How does a small protein hold on to a surface that mixes oily side chains with acidic ones? Nonpolar groups want to be covered, while a carboxylate resists leaving water unless it finds a polar partner. That is the problem posed by this site on a BrnT family toxin from Planctomycetota, and the binder is a 113-residue nanobody. Nothing here has been made or measured: every structure and binding effect is a prediction.

Target sequence: MIQQGRPVASFSELIGVPFYFYQWDNENEQHVAEHGITSEEFEEVVSDPVETQQSQSSGRPMAFGYTASGKYLACVYEFLDDVTVYPITAYEVED

Starting nanobody: QVQLQESGGGLVQAGGSLRLSCAASGNSRSLRIAGWYRQAPGKEREFVAAIYGSGRTEYADSVKGRFTISRDNAKNTVYLQMNSLKPEDTAVYYCASGSYNYWGQGTQVTVSS

Predicted structure:
Amino acid sequence: MIQQGRPVASFSELIGVPFYFYQWDNENEQHVAEHGITSEEFEEVVSDPVETQQSQSSGRPMAFGYTASGKYLACVYEFLDDVTVYPITAYEVED
Amino acid sequence: QVQLQESGGGLVQAGGSLRLSCAASGNSRSLRIAGWYRQAPGKEREFVAAIYGSGRTEYADSVKGRFTISRDNAKNTVYLQMNSLKPEDTAVYYCASGSYNYWGQGTQVTVSS
């Protein structure tokens, strides 16, 4: 069951939520990899999501979207500043 | 360590054109999601253009219709074609990709009136 967060409408896509920088370190890259997800896949989703929400458990932003290979992911991150994201975790959802 | 290298800047008269290039050293990751930012003296760095994995592009309002971002996957290179340049476009231009942790040194674009 997917944990629902508050809806945050995806109008950031329409305003040109721009190209982000991603602050990857050994810990978060390994953590995402433990779920079978590469940093590239994470970035594909967060940079061009279908939908964004806030995580119910942490209040952090969540992005939902498809990778180039067709996986549907939920990606959790924080903003470090207006253009920089710190990836937290990700997991495949549905199917 | 993989870094992005900008090139193609220079001095140009208003109304002129320049083409910037951004290449990644190494082959650990393609420039699928990449973009350009710029910073003029005394100003904050601002977004200019982005290209996404799908090929979708976005532009800052101030450059729409004049600048075009493109990608050459075979060369792992991203370009910014800048036409109808204005003095307001004077800045150091930085290429960026989400996969890389560093800004490059940037390339200076100076547009004289």
């Amino acid at each position: 069951m997917i944990q629902q967060g508050r809806p945050v409408a995806s109008f950031s896509e329409l305003i040109g939520v721009p190209f982000y920088f991603y602050q990857w370190d050994n810990e978060n890259e390994q953590h995402v990899a433990e779920h079978g997800i590469t940093s590239e896949e994470f970035e594909e989703v967060v940079s061009d999501p279908v939908e964004t929400q806030q995580s119910q458990s942490s209040g952090r932003p969540m992005a939902f979207g498809y990778t180039a290979s067709g996986k549907y992911l939920a990606c959790v991150y924080e903003f470090l500043d207006d253009v920089t994201v710190y990836p937290i975790t990700a997991y495949e959802v549905e199917d | 360590q993989v870094q992005l290298q900008e090139s193609g800047g220079g001095l140009v008269q208003a109304g002129g054109s320049l083409r910037l290039s951004c290449a990644a050293s190494g082959n650990s990751r393609s420039l699928r999601i990449a973009g350009w930012y710029r910073q003029a003296p005394g100003k904050e760095r601002e977004f200019v253009a982005a290209i996404y994995g799908s090929g979708r592009t976005e532009y800052a309002d101030s450059v729409k219709g004049r600048f075009t971002i493109s990608r050459d996957n075979a060369k792992n290179t991203v370009y910014l074609q800048m036409n109808s340049l204005k003095p307001e476009d004077t800045a150091v231009y930085y290429c960026a990709s989400g996969s890389y942790n560093y800004w490059g040194q940037g390339t200076q674009v100076t547009v004289s009136s």

Residues are numbered sequentially along each chain, without an antibody numbering scheme. Mutations are always in the nanobody, and each mutant is compared with the current lead. The first lead is the starting design, which the modelling cannot place reliably on the target.

## Y52S

Problem: What happens when Y52S replaces a CDR2 tyrosine with a small, polar serine?

Solution: The result is a predicted loss. Neither version has a dependable binding mode, so no contact explains it.

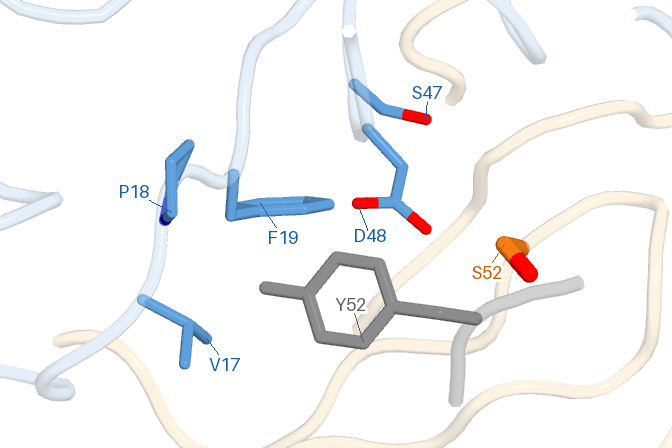
Y52S near target P18, F19 and S47, with the old side chain in gray, the new one in orange and target residues in blue. These views use one predicted model apiece and draw its polar contacts as dashes; some don't hold up in repeat predictions, and the text doesn't count them.

## G35K

Problem: How does G35K, which puts a long, positive side chain in CDR1, affect the complex?

Solution: It is predicted to destabilize it. Lysine needs far more room than glycine, but with both placements uncertain, crowding is only a guess.

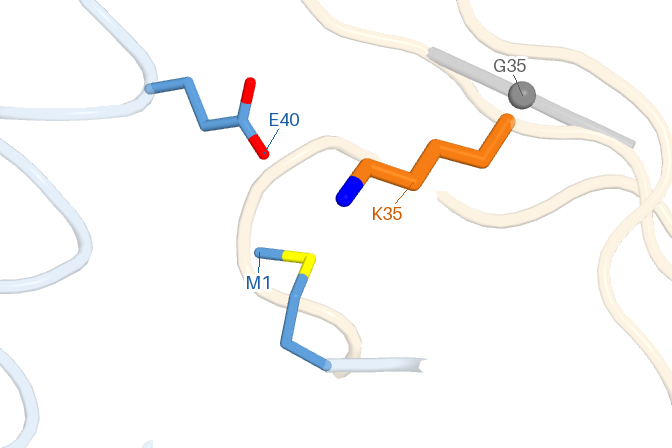
G35K near target M1 and E40, with the old binder laid onto the new pose.

## R56W

Problem: What comes of R56W, trading a CDR2 charge for a broad aromatic ring?

Solution: This mutant brings a predicted loss. Its position on the target remains unresolved, leaving no contacts to compare.

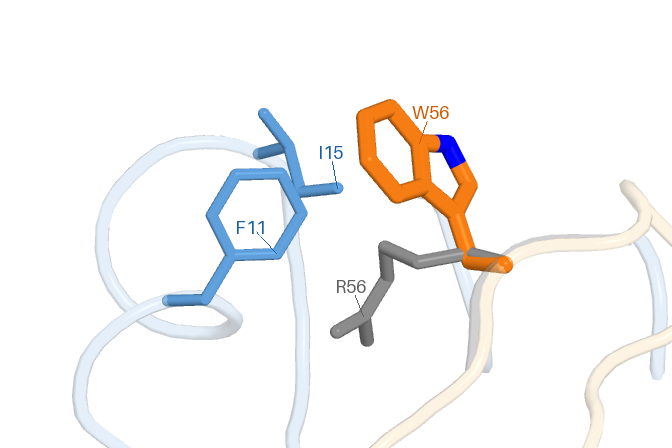
R56W near target F11 and I15, with the old binder laid onto the new pose.

## Y52F

Problem: Does it matter if Y52F removes just the hydroxyl from the CDR2 tyrosine?

Solution: It gives a predicted gain and becomes the current lead. The nanobody now has a well-defined placement, with F52 resting against target P18. Proline offers a nonpolar face to an aromatic ring, and a hydroxyl may be costly to bury there.

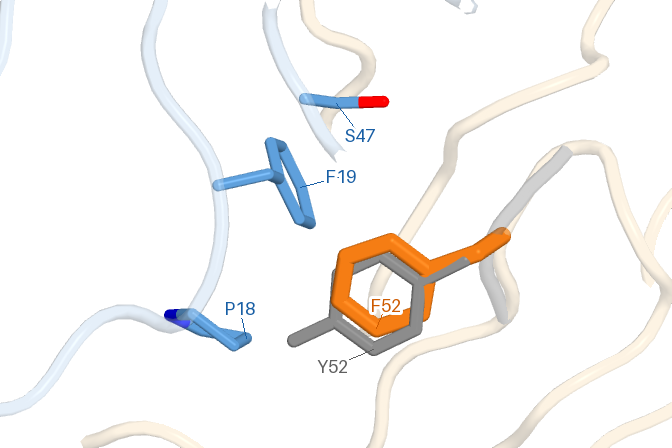
Y52F beside target P18, F19 and S47, with the old binder laid onto the new pose.

## R56H+E58K

Problem: How does CDR2 respond when R56H+E58K rearranges its charges?

Solution: The pair is predicted to destabilize the complex. In the lead, R56 forms a salt bridge with target D48 and E58 grazes target P18; the mutant has no reliable placement. A shorter, mostly neutral histidine would struggle to keep that bridge, though either mutation could be responsible.

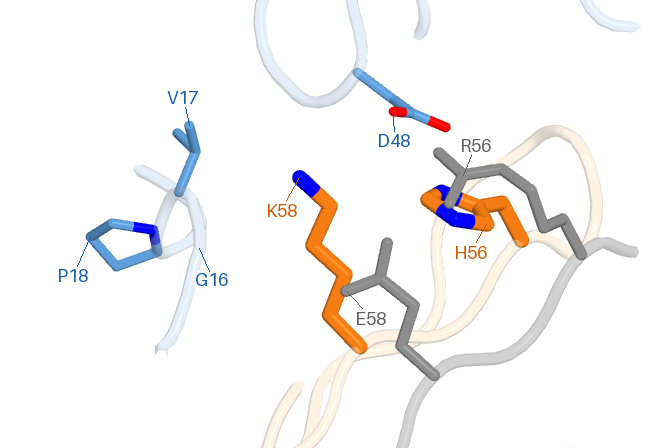
R56H+E58K near target G16, V17, P18 and D48.

## F52Y+E58F

Problem: What if F52Y+E58F restores the tyrosine and adds another ring to CDR2?

Solution: The predicted loss is large. F52 and, marginally, E58 meet target P18 in the lead, but the mutant's binding mode is uncertain. That fits the earlier preference for phenylalanine over tyrosine, although the share due to E58F is unknown.

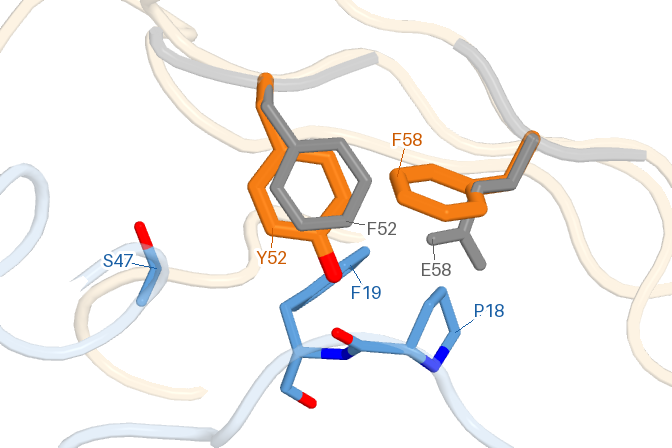
F52Y+E58F near target P18, F19 and S47, with the mutant laid onto the earlier design's pose.

## R32K+E58L

Problem: What follows from R32K+E58L, a swap of bases in CDR1 plus a leucine in CDR2?

Solution: Together they give a predicted loss. The lead's R32 makes a salt bridge with target E44, while the mutant cannot be placed with confidence. Lysine keeps the charge but has a different reach and hydrogen-bond geometry. E58L, next to target P18, could equally be the cause.

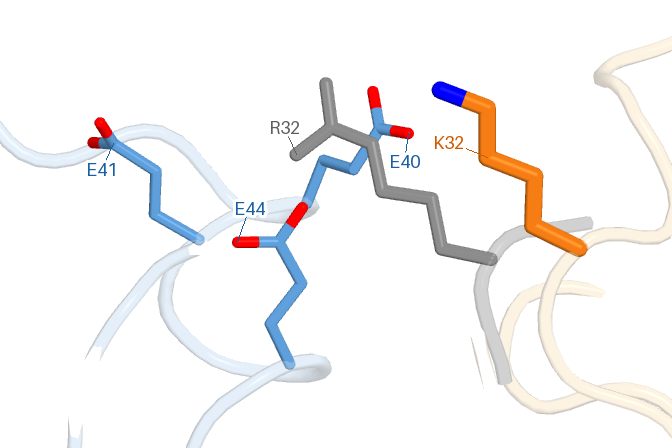
R32K near target E40, E41 and E44.

## F52L

Problem: With F52L, how does a branched hydrocarbon compare with a ring in CDR2?

Solution: Leucine is predicted to destabilize the complex. The well-defined placement, with F52 against target P18, is gone. Being nonpolar is apparently not enough, and a flat aromatic face may matter.

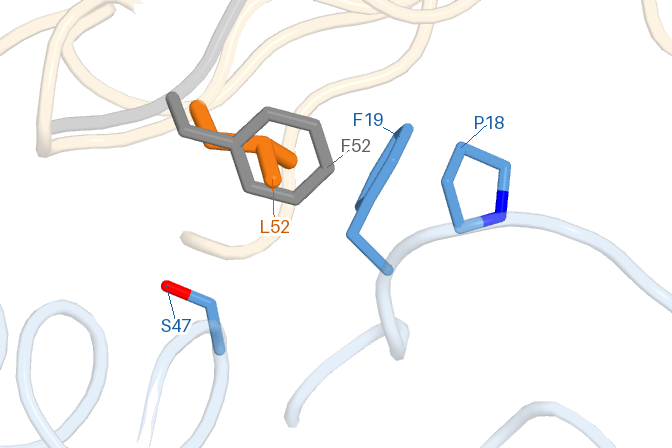
F52L near target P18, F19 and S47.

## S30A+Y100I

Problem: What does S30A+Y100I do by removing hydroxyl-bearing side chains from CDR1 and CDR3?

Solution: A large predicted gain makes this mutant the current lead. S30 had a backbone hydrogen bond to target E40, whereas A30 makes no lasting contact. Y100 brushed target F11 and F21, and I100 only brushes target Y22.

The interface also shifts elsewhere. Nanobody Y37 leaves target L14 for F19, which nanobody F52 now covers too. Nanobody R56 trades its salt bridge with target D48 for a hydrogen bond to the backbone of target S47, and nanobody R32 loses its bridge to target E44. Better seating around F19 may explain the gain, but neither mutation can be credited alone.

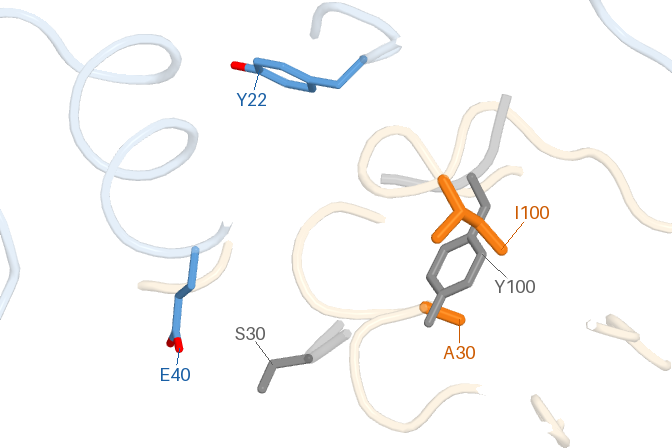
S30A+Y100I near target Y22 and E40.

## R29L

Problem: What is the effect of R29L, which turns a charged CDR1 residue into an oily one?

Solution: A predicted loss follows. Nanobody R29 forms a salt bridge with target E29 and a hydrogen bond with target S39. Leucine can make neither and finds no persistent contact, which suggests that this spot needs a polar partner.

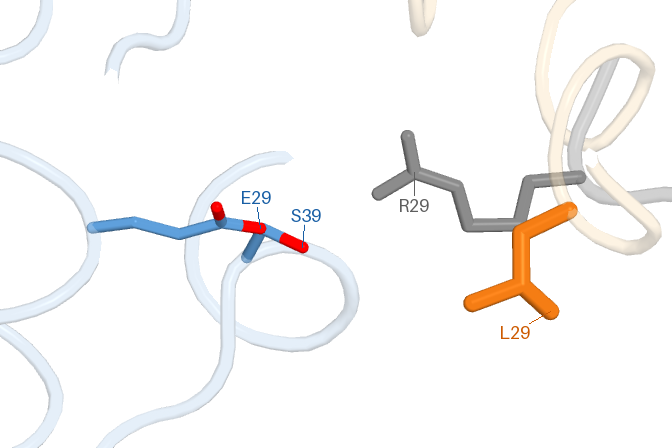
R29L near target E29 and S39.

## I33V

Problem: How does the complex take I33V, the removal of a single carbon from CDR1?

Solution: Valine is predicted to destabilize it. I33 lies against target F19, Y22 and E43, but V33 reaches only F19. Nanobody Y37 regains contact with target L14, apparently too little to offset the looser fit.

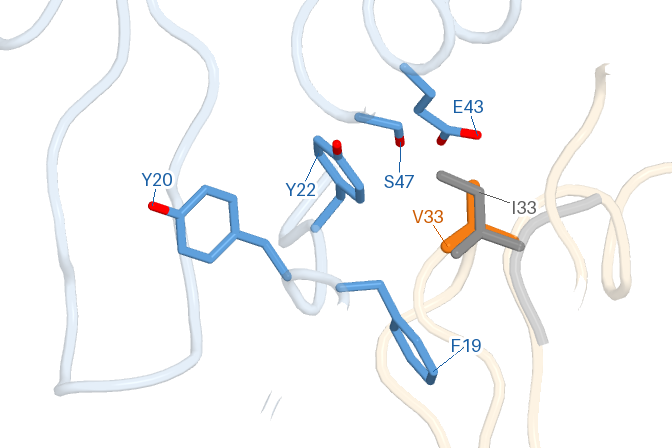
I33V among target F19, Y22 and E43.

## S99Y

Problem: What changes when S99Y puts a CDR3 hydroxyl on the end of a ring?

Solution: The mutant shows a large predicted loss. S99 hydrogen-bonds to target E43, and with tyrosine the whole placement becomes doubtful. The ring probably carries the hydroxyl too far and crowds a space that suits serine.

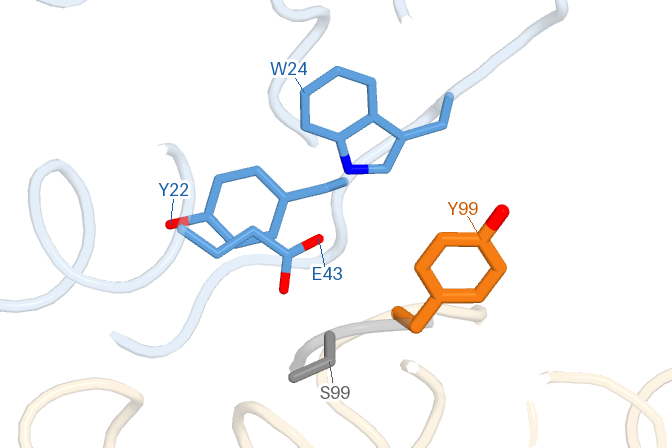
S99Y near target Y22, W24 and E43.

## R56G

Problem: What happens when R56G removes a CDR2 side chain altogether?

Solution: This is predicted to destabilize the complex strongly. R56 hydrogen-bonds to the backbone of target S47, while glycine keeps no regular contact. Nanobody W103 picks up target V8, but nanobody S99 loses its hydrogen bond to target E43. The arginine may therefore help hold the whole binder in position.

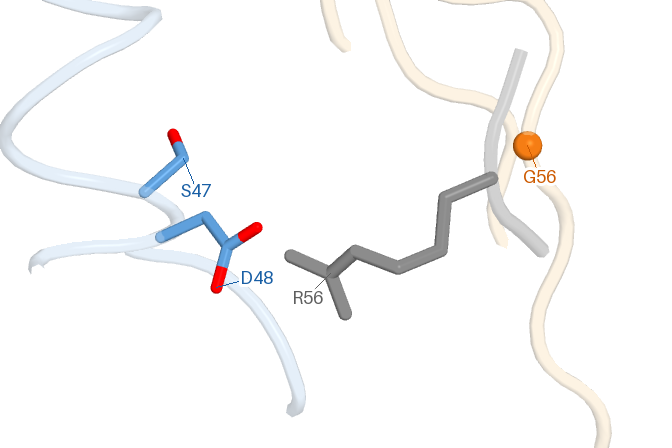
R56G near target S47 and D48.

## R32Q+A34R

Problem: How does R32Q+A34R fare, moving a positive charge along CDR1?

Solution: The outcome is a large predicted loss. In the lead, R32 leans on target E40 and A34 just reaches target F19; the mutant has no trustworthy placement. Arginine may be too bulky and charged beside F19, but the two effects cannot be separated.

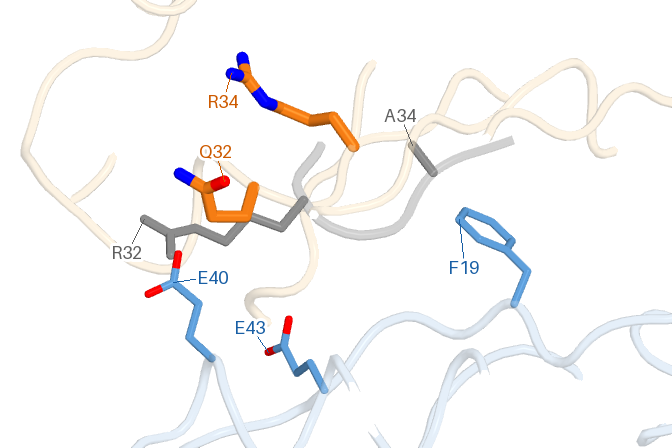
R32Q+A34R near target F19, E40 and E43.

## R32Y

Problem: What does R32Y do by exchanging a CDR1 arginine for a neutral, aromatic residue?

Solution: It is predicted to stabilize the complex and becomes the current lead. R32 lay against target E40, whereas Y32 covers both target E40 and E44 and hydrogen-bonds to the latter. Nanobody R29 also gains contact with target E40 and a salt bridge to target E43. Tyrosine likely suits these glutamates because its ring can rest on their carbon stems while its hydroxyl can meet a carboxylate.

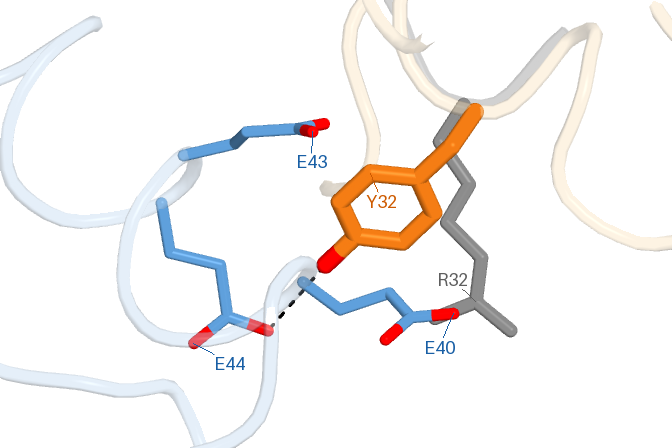
R32Y beside target E40, E43 and E44.

## F52W

Problem: How does F52W, a larger ring system in CDR2, compare?

Solution: The prediction is essentially unchanged, so the current lead stays. F52 touches target F19 and S47, while W52 touches P18 and F19, and nanobody R56 loses its hydrogen bond to the target S47 backbone. The new packing and the lost contacts may roughly cancel.

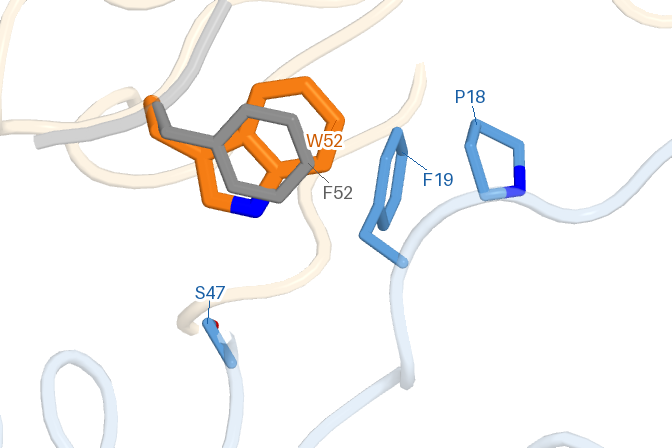
F52W beside target P18, F19 and S47.

## What this target wants

The best design carries S30A+R32Y+Y52F+Y100I. It shows a large predicted gain over the start and has a confidently modelled interface.

Final nanobody: QVQLQESGGGLVQAGGSLRLSCAASGNSRALYIAGWYRQAPGKEREFVAAIFGSGRTEYADSVKGRFTISRDNAKNTVYLQMNSLKPEDTAVYYCASGSINYWGQGTQVTVSS

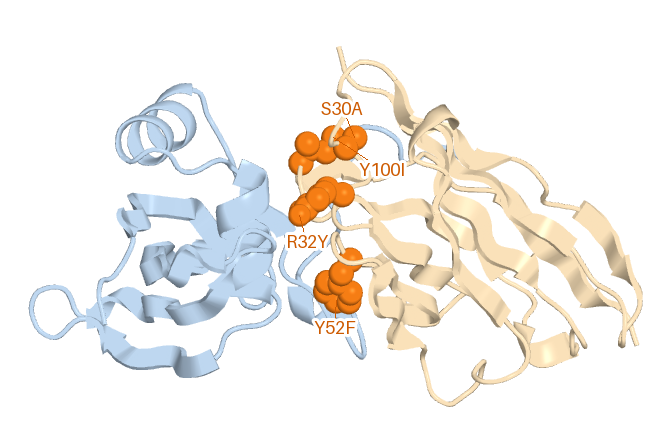
The whole final complex, with the target in pale blue, the nanobody in pale orange and the side chains that differ from the start as orange spheres.

The predictions favor close nonpolar packing around target F19, supplied by nanobody I33, Y37, A50 and F52. Position 33 does better with isoleucine than valine, and position 52 prefers an aromatic without a hydroxyl, either phenylalanine or tryptophan.

Unmutated residues extend this interface in the model. Nanobody W103 lies against target L14 and F21, and backbone hydrogen bonds join nanobody R45 to target E13 and I15, nanobody F47 to target I15, and nanobody G98 to target Y22.

On the polar side, the predictions favor partners of the right shape: nanobody R29 for target E29 and E43, a small S99 for target E43, Y32 across target E40 and E44, and R56 for the backbone of target S47. A30 and I100 are favored as a pair, though they make little contact themselves.

The predictions argue against stripping the arginine from nanobody position 29 or 56, enlarging 99 to tyrosine, or putting serine, leucine or tyrosine at 52. Lysine at 35 and the paired mutations involving 34 or 58 also fare poorly, with less certain causes.